The target was a bacterial CoA-binding domain-containing protein.

Target sequence: MSDARPKVAVVGASLDRSKFGNKAVRAFVDQGWEVFPVHPKLTEIEGLRAYPNLAAIPETHLERVSLYVPPEIGIGVLDQIAAKQVDEIWLNPGTESPALLERAEALGLNVIQACSILAIGEHPGKY

Starting binder sequence: QEKKLYEFKLSDNFTMTARVTEDQYEKYQEIVKEYQAKGKKPDIYIINGKLYVMGDGGTLVAIN

Predicted structure:
């Protein structure tokens, strides 16, 4: 039996605390999640180790991947998601496109279009 | 019925696009009016192309 925290990768994590990619990292931490910030160059975000891509995260299973990148970047992330065991892919506002949604369906991904912060019982205005 | 792209207003003034039928979009608009009458905004989720609203008890309710 596992007491392990649920795991989330925040793709498009940021150092800028006014951006949702940073607010999401802080909100998931406050709600007891194990958080994996993803950013192509940064190695630390909000006191957490940040990873250059999903493949670099040393976990095979993630409960969620939450996207905060434009769809032209996010569509490339979908293939990385398919190589892991990811229960839910969360597309936050501005991250969706018809092409991205079509690719996600073709890969058999479980897609939720909603605000990730609200979904865990937090409010973006708190951050 | 043919699906078209519509915009949906999430909480905190965010918008999101999805393809749904006109009937589905009309039901969304009715729910928005119901919530507006009570001074509220519905918390909308789109899961694998289907619309849901978060109910008062924390359970997602399908918009059919």

All structures, and all judgments of whether a mutation strengthened, weakened or preserved binding, were computed rather than measured.

The first candidate carried I47W, in the binder's third strand, where isoleucine rested against target I112. It ranked far worse than the starting design, which remained the parent. No reliable bound structure emerged, suggesting that the bulky indole did not fit a site suited to a compact aliphatic group.

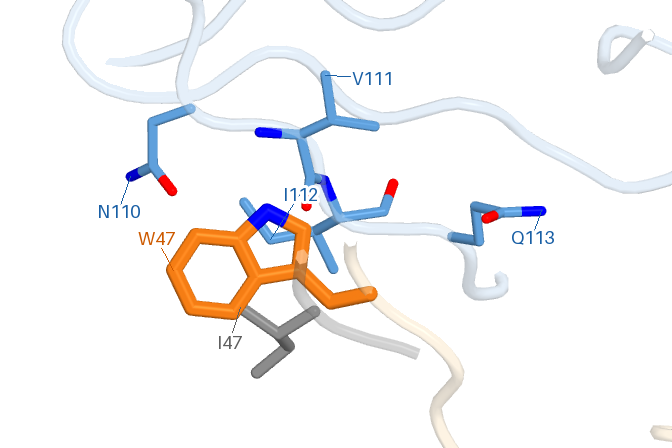
I47W is overlaid on the parent's pose near target I112, with the old side chain gray, the new one orange and target residues blue. Here and below, any dashes link polar atoms that lie close in one sampled model; the text counts only contacts that most of the models share.

Next came L10M, in the first strand, where leucine packed against target P93 and A114. The mutation was predicted to be helpful, and this candidate became the parent. Methionine only grazed target Q113 and A114, so the contacts did not explain the gain.

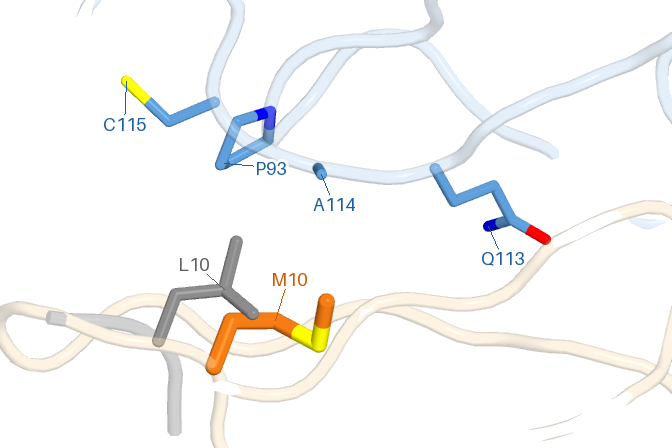
L10M is shown with target P93, Q113, A114 and C115.

Y45M replaced a third-strand tyrosine that lay against target W90, A114 and A119. The candidate was predicted to bind far more weakly and was discarded. Its placement on the target was uncertain; a narrow, flexible chain probably could not cover this nonpolar patch as the ring had.

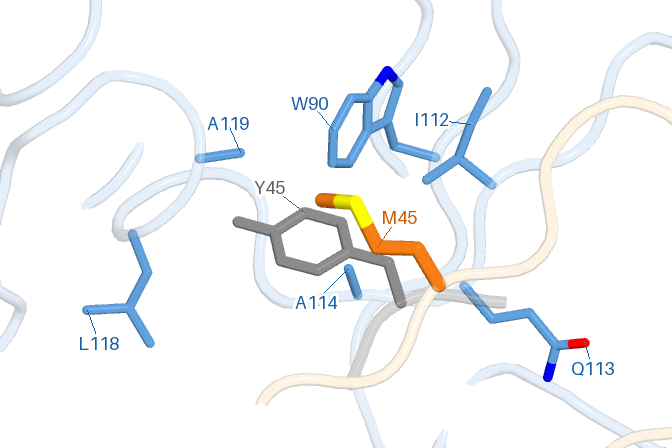
Y45M is overlaid on the parent's pose beside target W90, A114 and A119.

One candidate combined M10P, F14Y, Y45T and N48Y. In the parent, M10 brushed target Q113 and A114, second-strand F14 contacted target F20 and P93, Y45 covered the target's W90 patch, and loop residue N48 hydrogen-bonded to target N110 and V111. The set ranked far worse and was dropped. No dependable complex was predicted. Proline may have disrupted the strand, or the tyrosine ring at 45 may have been missed, but no single mutation could be blamed.

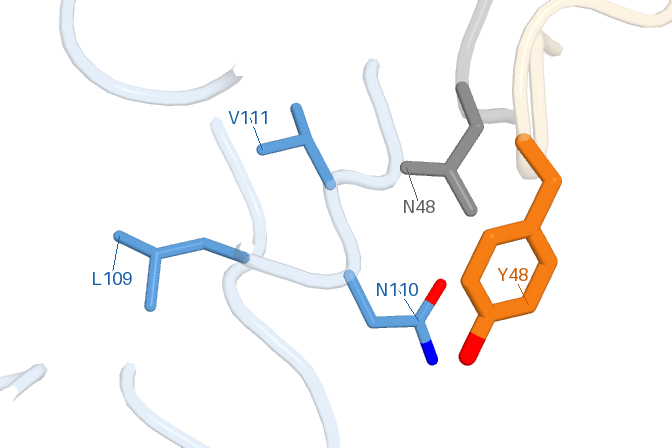
N48Y is superimposed on the parent's pose near target L109, N110 and V111.

M16N altered a second-strand methionine nestled among target L91, N92, P93, E96 and Q113. It was predicted to be very harmful, leaving the parent unchanged. The binder could not be placed reliably, perhaps because short, polar asparagine lacked methionine's reach and nonpolar surface.

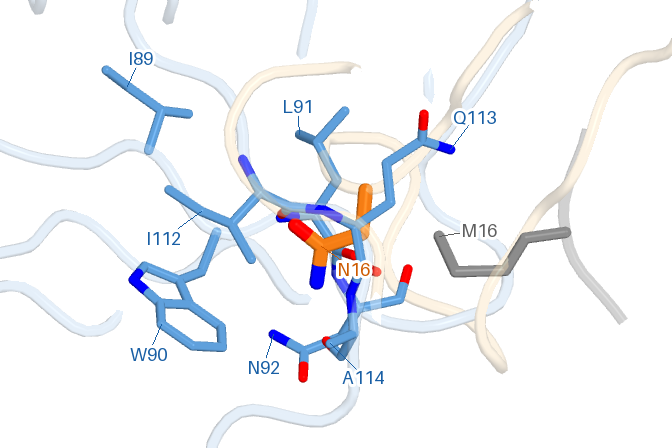
M16N is overlaid on the parent's pose among target L91, N92 and Q113.

F14R, M16V, T17K and Y45L were tried together. Binder F14 had touched target F20 and P93, M16 had occupied the site beside target P93, T17 had made backbone hydrogen bonds to target E96 and Q113, and Y45 had covered the target's W90 patch. This candidate ranked far worse and was set aside. It yielded no trustworthy complex, possibly because several packing groups changed just as positive charges were added.

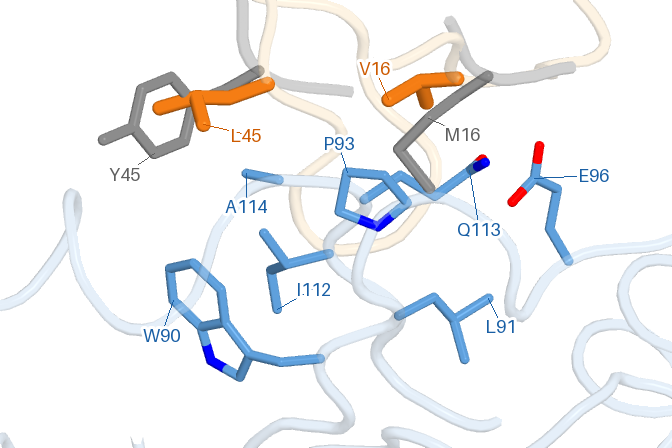
Y45L and M16V are laid onto the parent's pose near target W90, P93, E96 and A114.

T15N changed a second-strand threonine that only skimmed target P93 and E96. Predicted binding was weaker, and the mutation was not kept. Asparagine just reached target E96, while binder F14 lost its packing with target F20, and binder M16 with target L91. Threonine's branched side chain favors strands, so it may have helped position its neighbors.

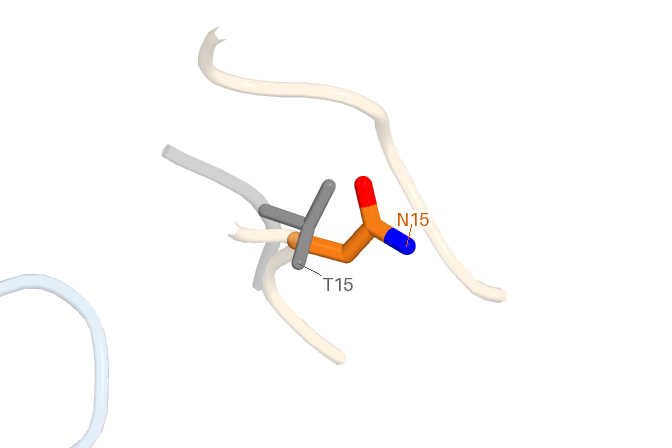
T15N is shown with no target residue near enough to draw.

M16Y put an aromatic ring where methionine met target L91, N92, P93, E96 and Q113. The candidate ranked far below the parent and was rejected. No convincing binding arrangement was found. Together with the asparagine result, this suggested a site needing a slender, flexible, nonpolar chain.

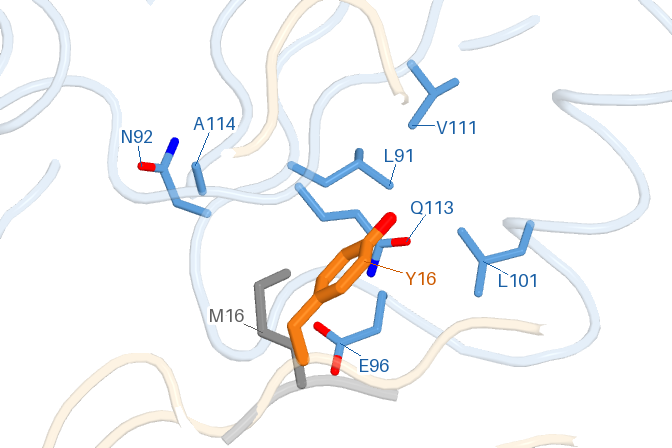
M16Y is superimposed on the parent's pose among target L91, N92, E96 and Q113.

F14Q exchanged the second-strand phenylalanine lying against target F20 and P93 for a polar amide. This candidate was predicted to bind far more tightly and became the parent, retaining L10M. Glutamine packed against target P93; binder T17 gained packing with target E96, while binder M16 lost target L91. A slimmer side chain may have let the strand settle more favorably, although the contacts did not account for so large a gain.

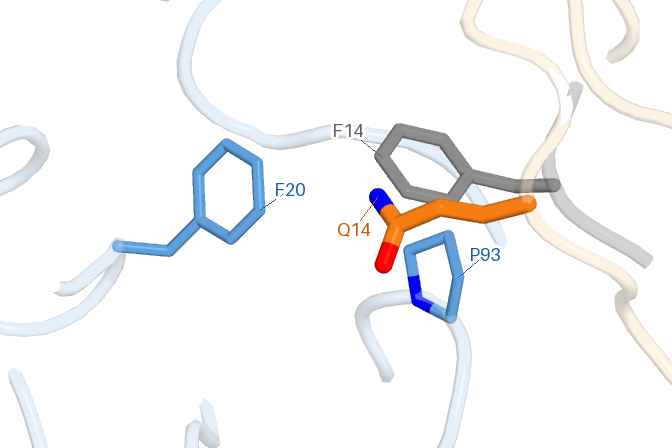
F14Q is shown beside target F20 and P93.

D12S changed a loop aspartate that had no consistent contact with the target. It ranked worse and was left behind. Serine packed against target P124, binder D43 gained target L118, and binder M16 traded target E96 for A114. Added contacts thus did not ensure a better rank; aspartate may have helped shape the turn between strands.

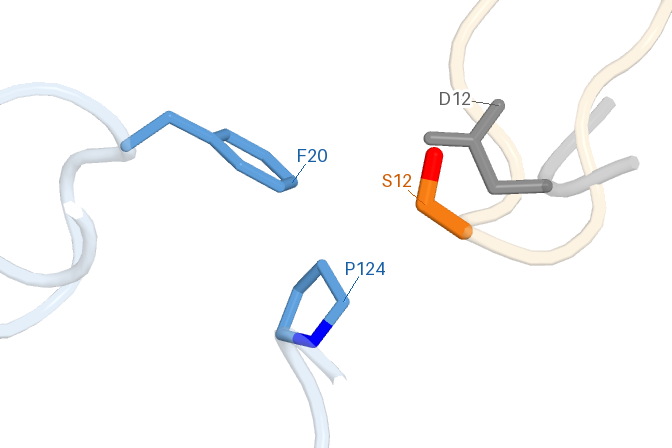
D12S appears with target F20 and P124.

M16R replaced the methionine that now contacted target N92, P93, E96 and Q113. Much weaker binding was predicted, so methionine stayed. The bound arrangement was uncertain. Although arginine is long and flexible and target E96 was nearby, its bulky, charged tip was probably costly to bury.

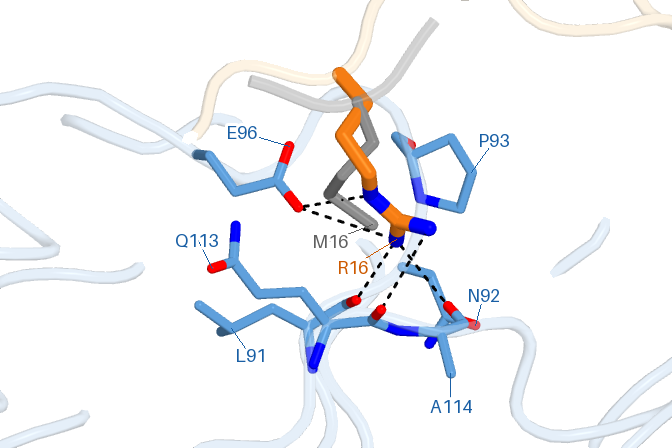
M16R is shown among target N92, P93, E96 and Q113.

Another candidate joined M10L, M16S, I47V and N48L. In the parent, M10 grazed target P93, Q113 and A114, M16 filled its site beside target P93, I47 met target I112, and N48 bonded to target N110 and V111. The combination was predicted to be very harmful and was abandoned. No reliable complex resulted. Losing M16 was a plausible cause given the earlier candidates, but was not isolated here.

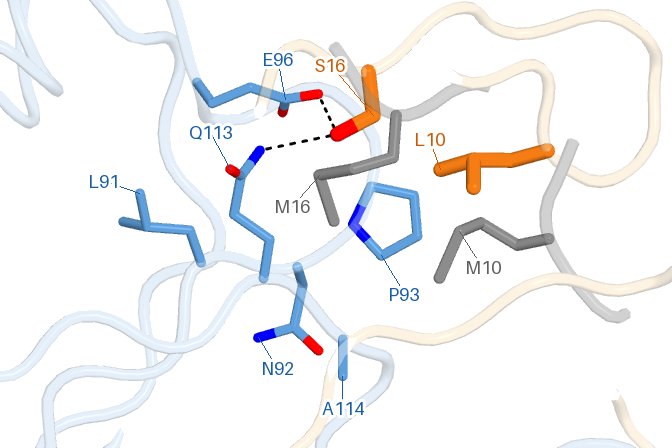
M16S and M10L are shown near target P93, E96, Q113 and A114.

Y45M was tried again, now alongside binder Q14, with the parent's tyrosine still against target W90, A114 and A119. It again ranked far worse and was not adopted. Methionine reached target W90 and A114 but not A119. Binder N48 lost its hydrogen bond to target N110 and its backbone pairing with target V111, binder M16 shifted from target E96 to A114, and binder D43 gained target L118. The ring therefore seemed to help seat the whole strand.

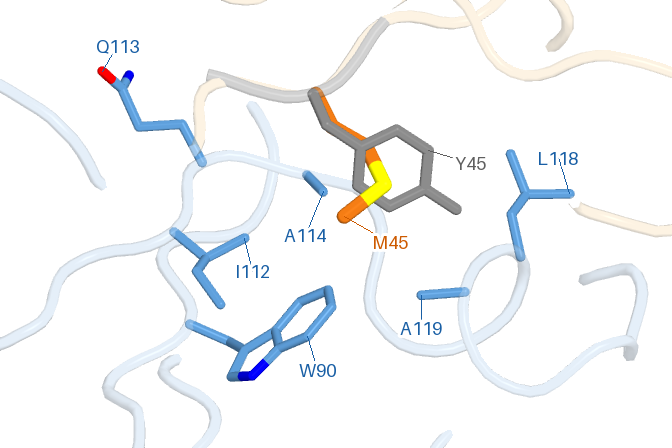
Y45M appears beside target W90, A114, L118 and A119.

L5Y, T15K, D43K and I46L came as a group. Binder L5, in the first strand, touched target P98, and binder T15 skimmed target P93, G94 and E96. In the binder's third strand, D43 brushed target L118, while I46 packed and paired backbones with target Q113. The candidate ranked worse, and the parent stood. Y5, K15 and L46 preserved their predecessors' contacts, but K43 made no lasting contact and binder Y45 lost target A119. That loss may have mattered, though its source was unclear.

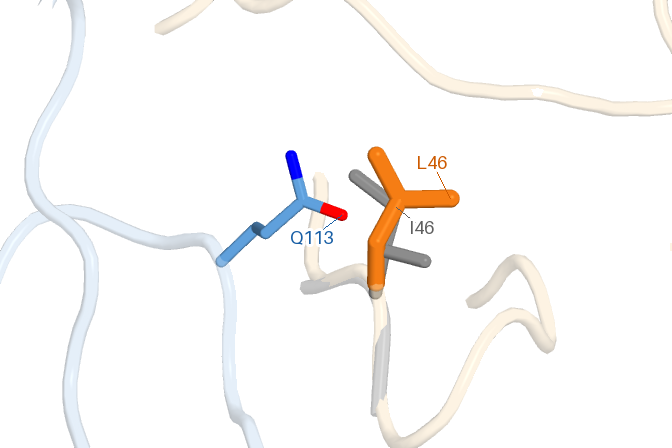
I46L is shown next to target Q113.

N48E changed the loop asparagine that hydrogen-bonded to target N110 and the backbone of target V111. The candidate was predicted to bind far more weakly and was dropped. Glutamate merely grazed those residues. Binder L5 lost target P98 and binder M16 lost target E96, although binder D12 gained target P124. Glutamate is longer and its charged side chain cannot donate a hydrogen bond, which likely undid this anchor.

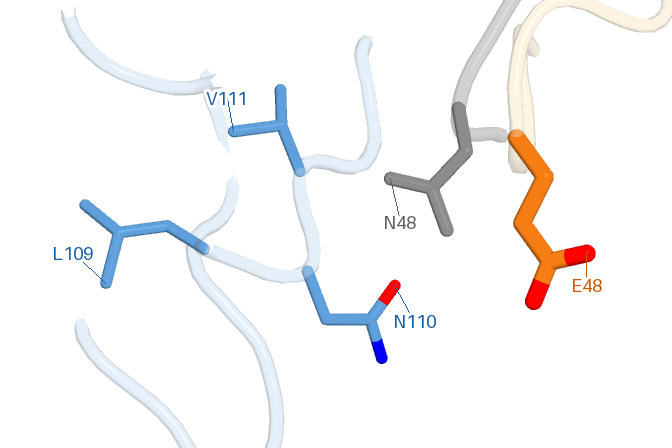
N48E is shown with target L109, N110 and V111.

M16W, T17R, I44S and I46M altered the second and third strands together. Binder M16 had packed beside target P93, T17 had bonded to target E96 and Q113, I44 had lightly touched target Q113 and A114, and I46 had paired with target Q113. The candidate ranked far worse and was discarded. It could not be positioned with confidence. Tryptophan may have overfilled the methionine site, though the other mutations could also have contributed.

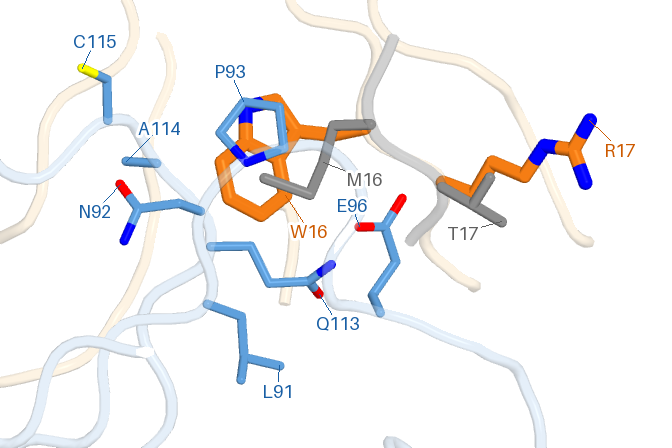
M16W and T17R are overlaid on the parent's pose near target P93, E96 and Q113.

L5W, M10L, T17S and I44P were then combined. In the parent, L5 met target P98, M10 grazed target P93, Q113 and A114, T17 bonded through its backbone to target E96 and Q113, and I44 brushed target Q113 and A114. The set was predicted to be helpful, and this candidate became the parent. Binder W5 spread across target S97, P98 and L101, and the restored L10 packed against target C115 and L118, while binder S17 and P44 kept the earlier contacts. Binder D12 gained target P124, and binder M16 exchanged target E96 for A114. Broader nonpolar packing by the first strand was a plausible explanation, but no mutation could be credited alone.

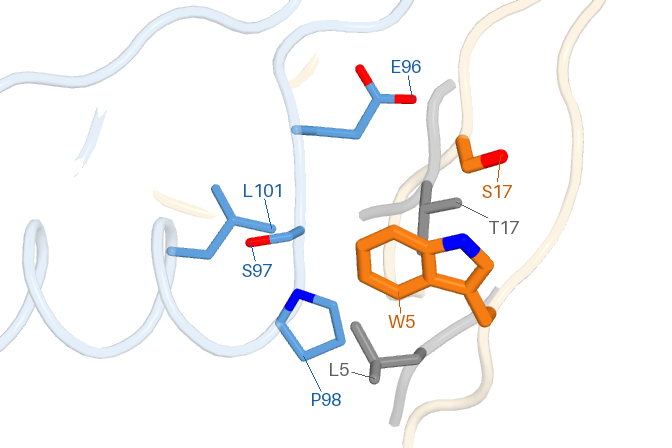
T17S and L5W appear with target E96, S97, P98 and L101.

Q14Y replaced the second-strand glutamine, which in this parent touched both target F20 and P93. It ranked far worse, so glutamine was retained. Tyrosine kept the contact with target F20 but lost P93. As with phenylalanine, a rigid ring seemed to suit this position less well than a flexible amide.

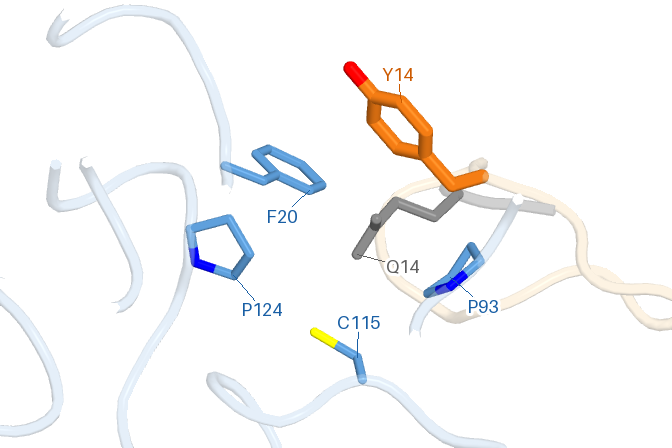
Q14Y is shown near target F20, P93, C115 and P124.

The best design overall was the parent formed by adding L5W, M10L, T17S and I44P. It ranked far better than the starting binder, and its interface was predicted with confidence. Because position 10 had returned to leucine, its net mutations were L5W, F14Q, T17S and I44P.

Final binder sequence: QEKKWYEFKLSDNQTMSARVTEDQYEKYQEIVKEYQAKGKKPDPYIINGKLYVMGDGGTLVAIN

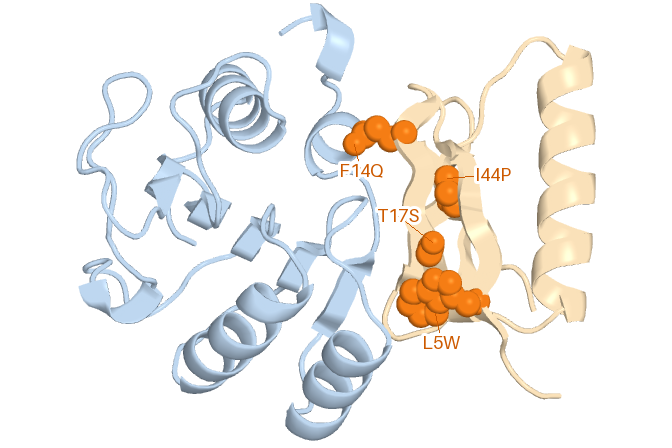
The final complex is shown with the target pale blue, the binder pale orange and the side chains that differ from the start as orange spheres.

For this target, the predictions favored a binder that hydrogen-bonded along target N110 to Q113 and packed on the surrounding surface. Binder I46 and S17 supplied backbone bonds, while position 48 favored asparagine's short, neutral amide beside target N110 and V111. The packing relied on slender, nonpolar M16 near target P93, aromatic Y45 over target W90, A114 and A119, and compact I47 against target I112. Flexible, polar Q14 was preferred beside target F20 and P93. Binder W5 and L10 extended the nonpolar contact, but were favored only as part of a group, and methionine had earlier outranked leucine at 10.

The changes to avoid, by these predictions, were aromatic rings at binder position 14, polar, charged or aromatic replacements at 16, loss of the ring at 45, a bulky indole at 47 and glutamate at 48. Binder D12 and T15 were also better retained, even though they had little contact with the target when tested.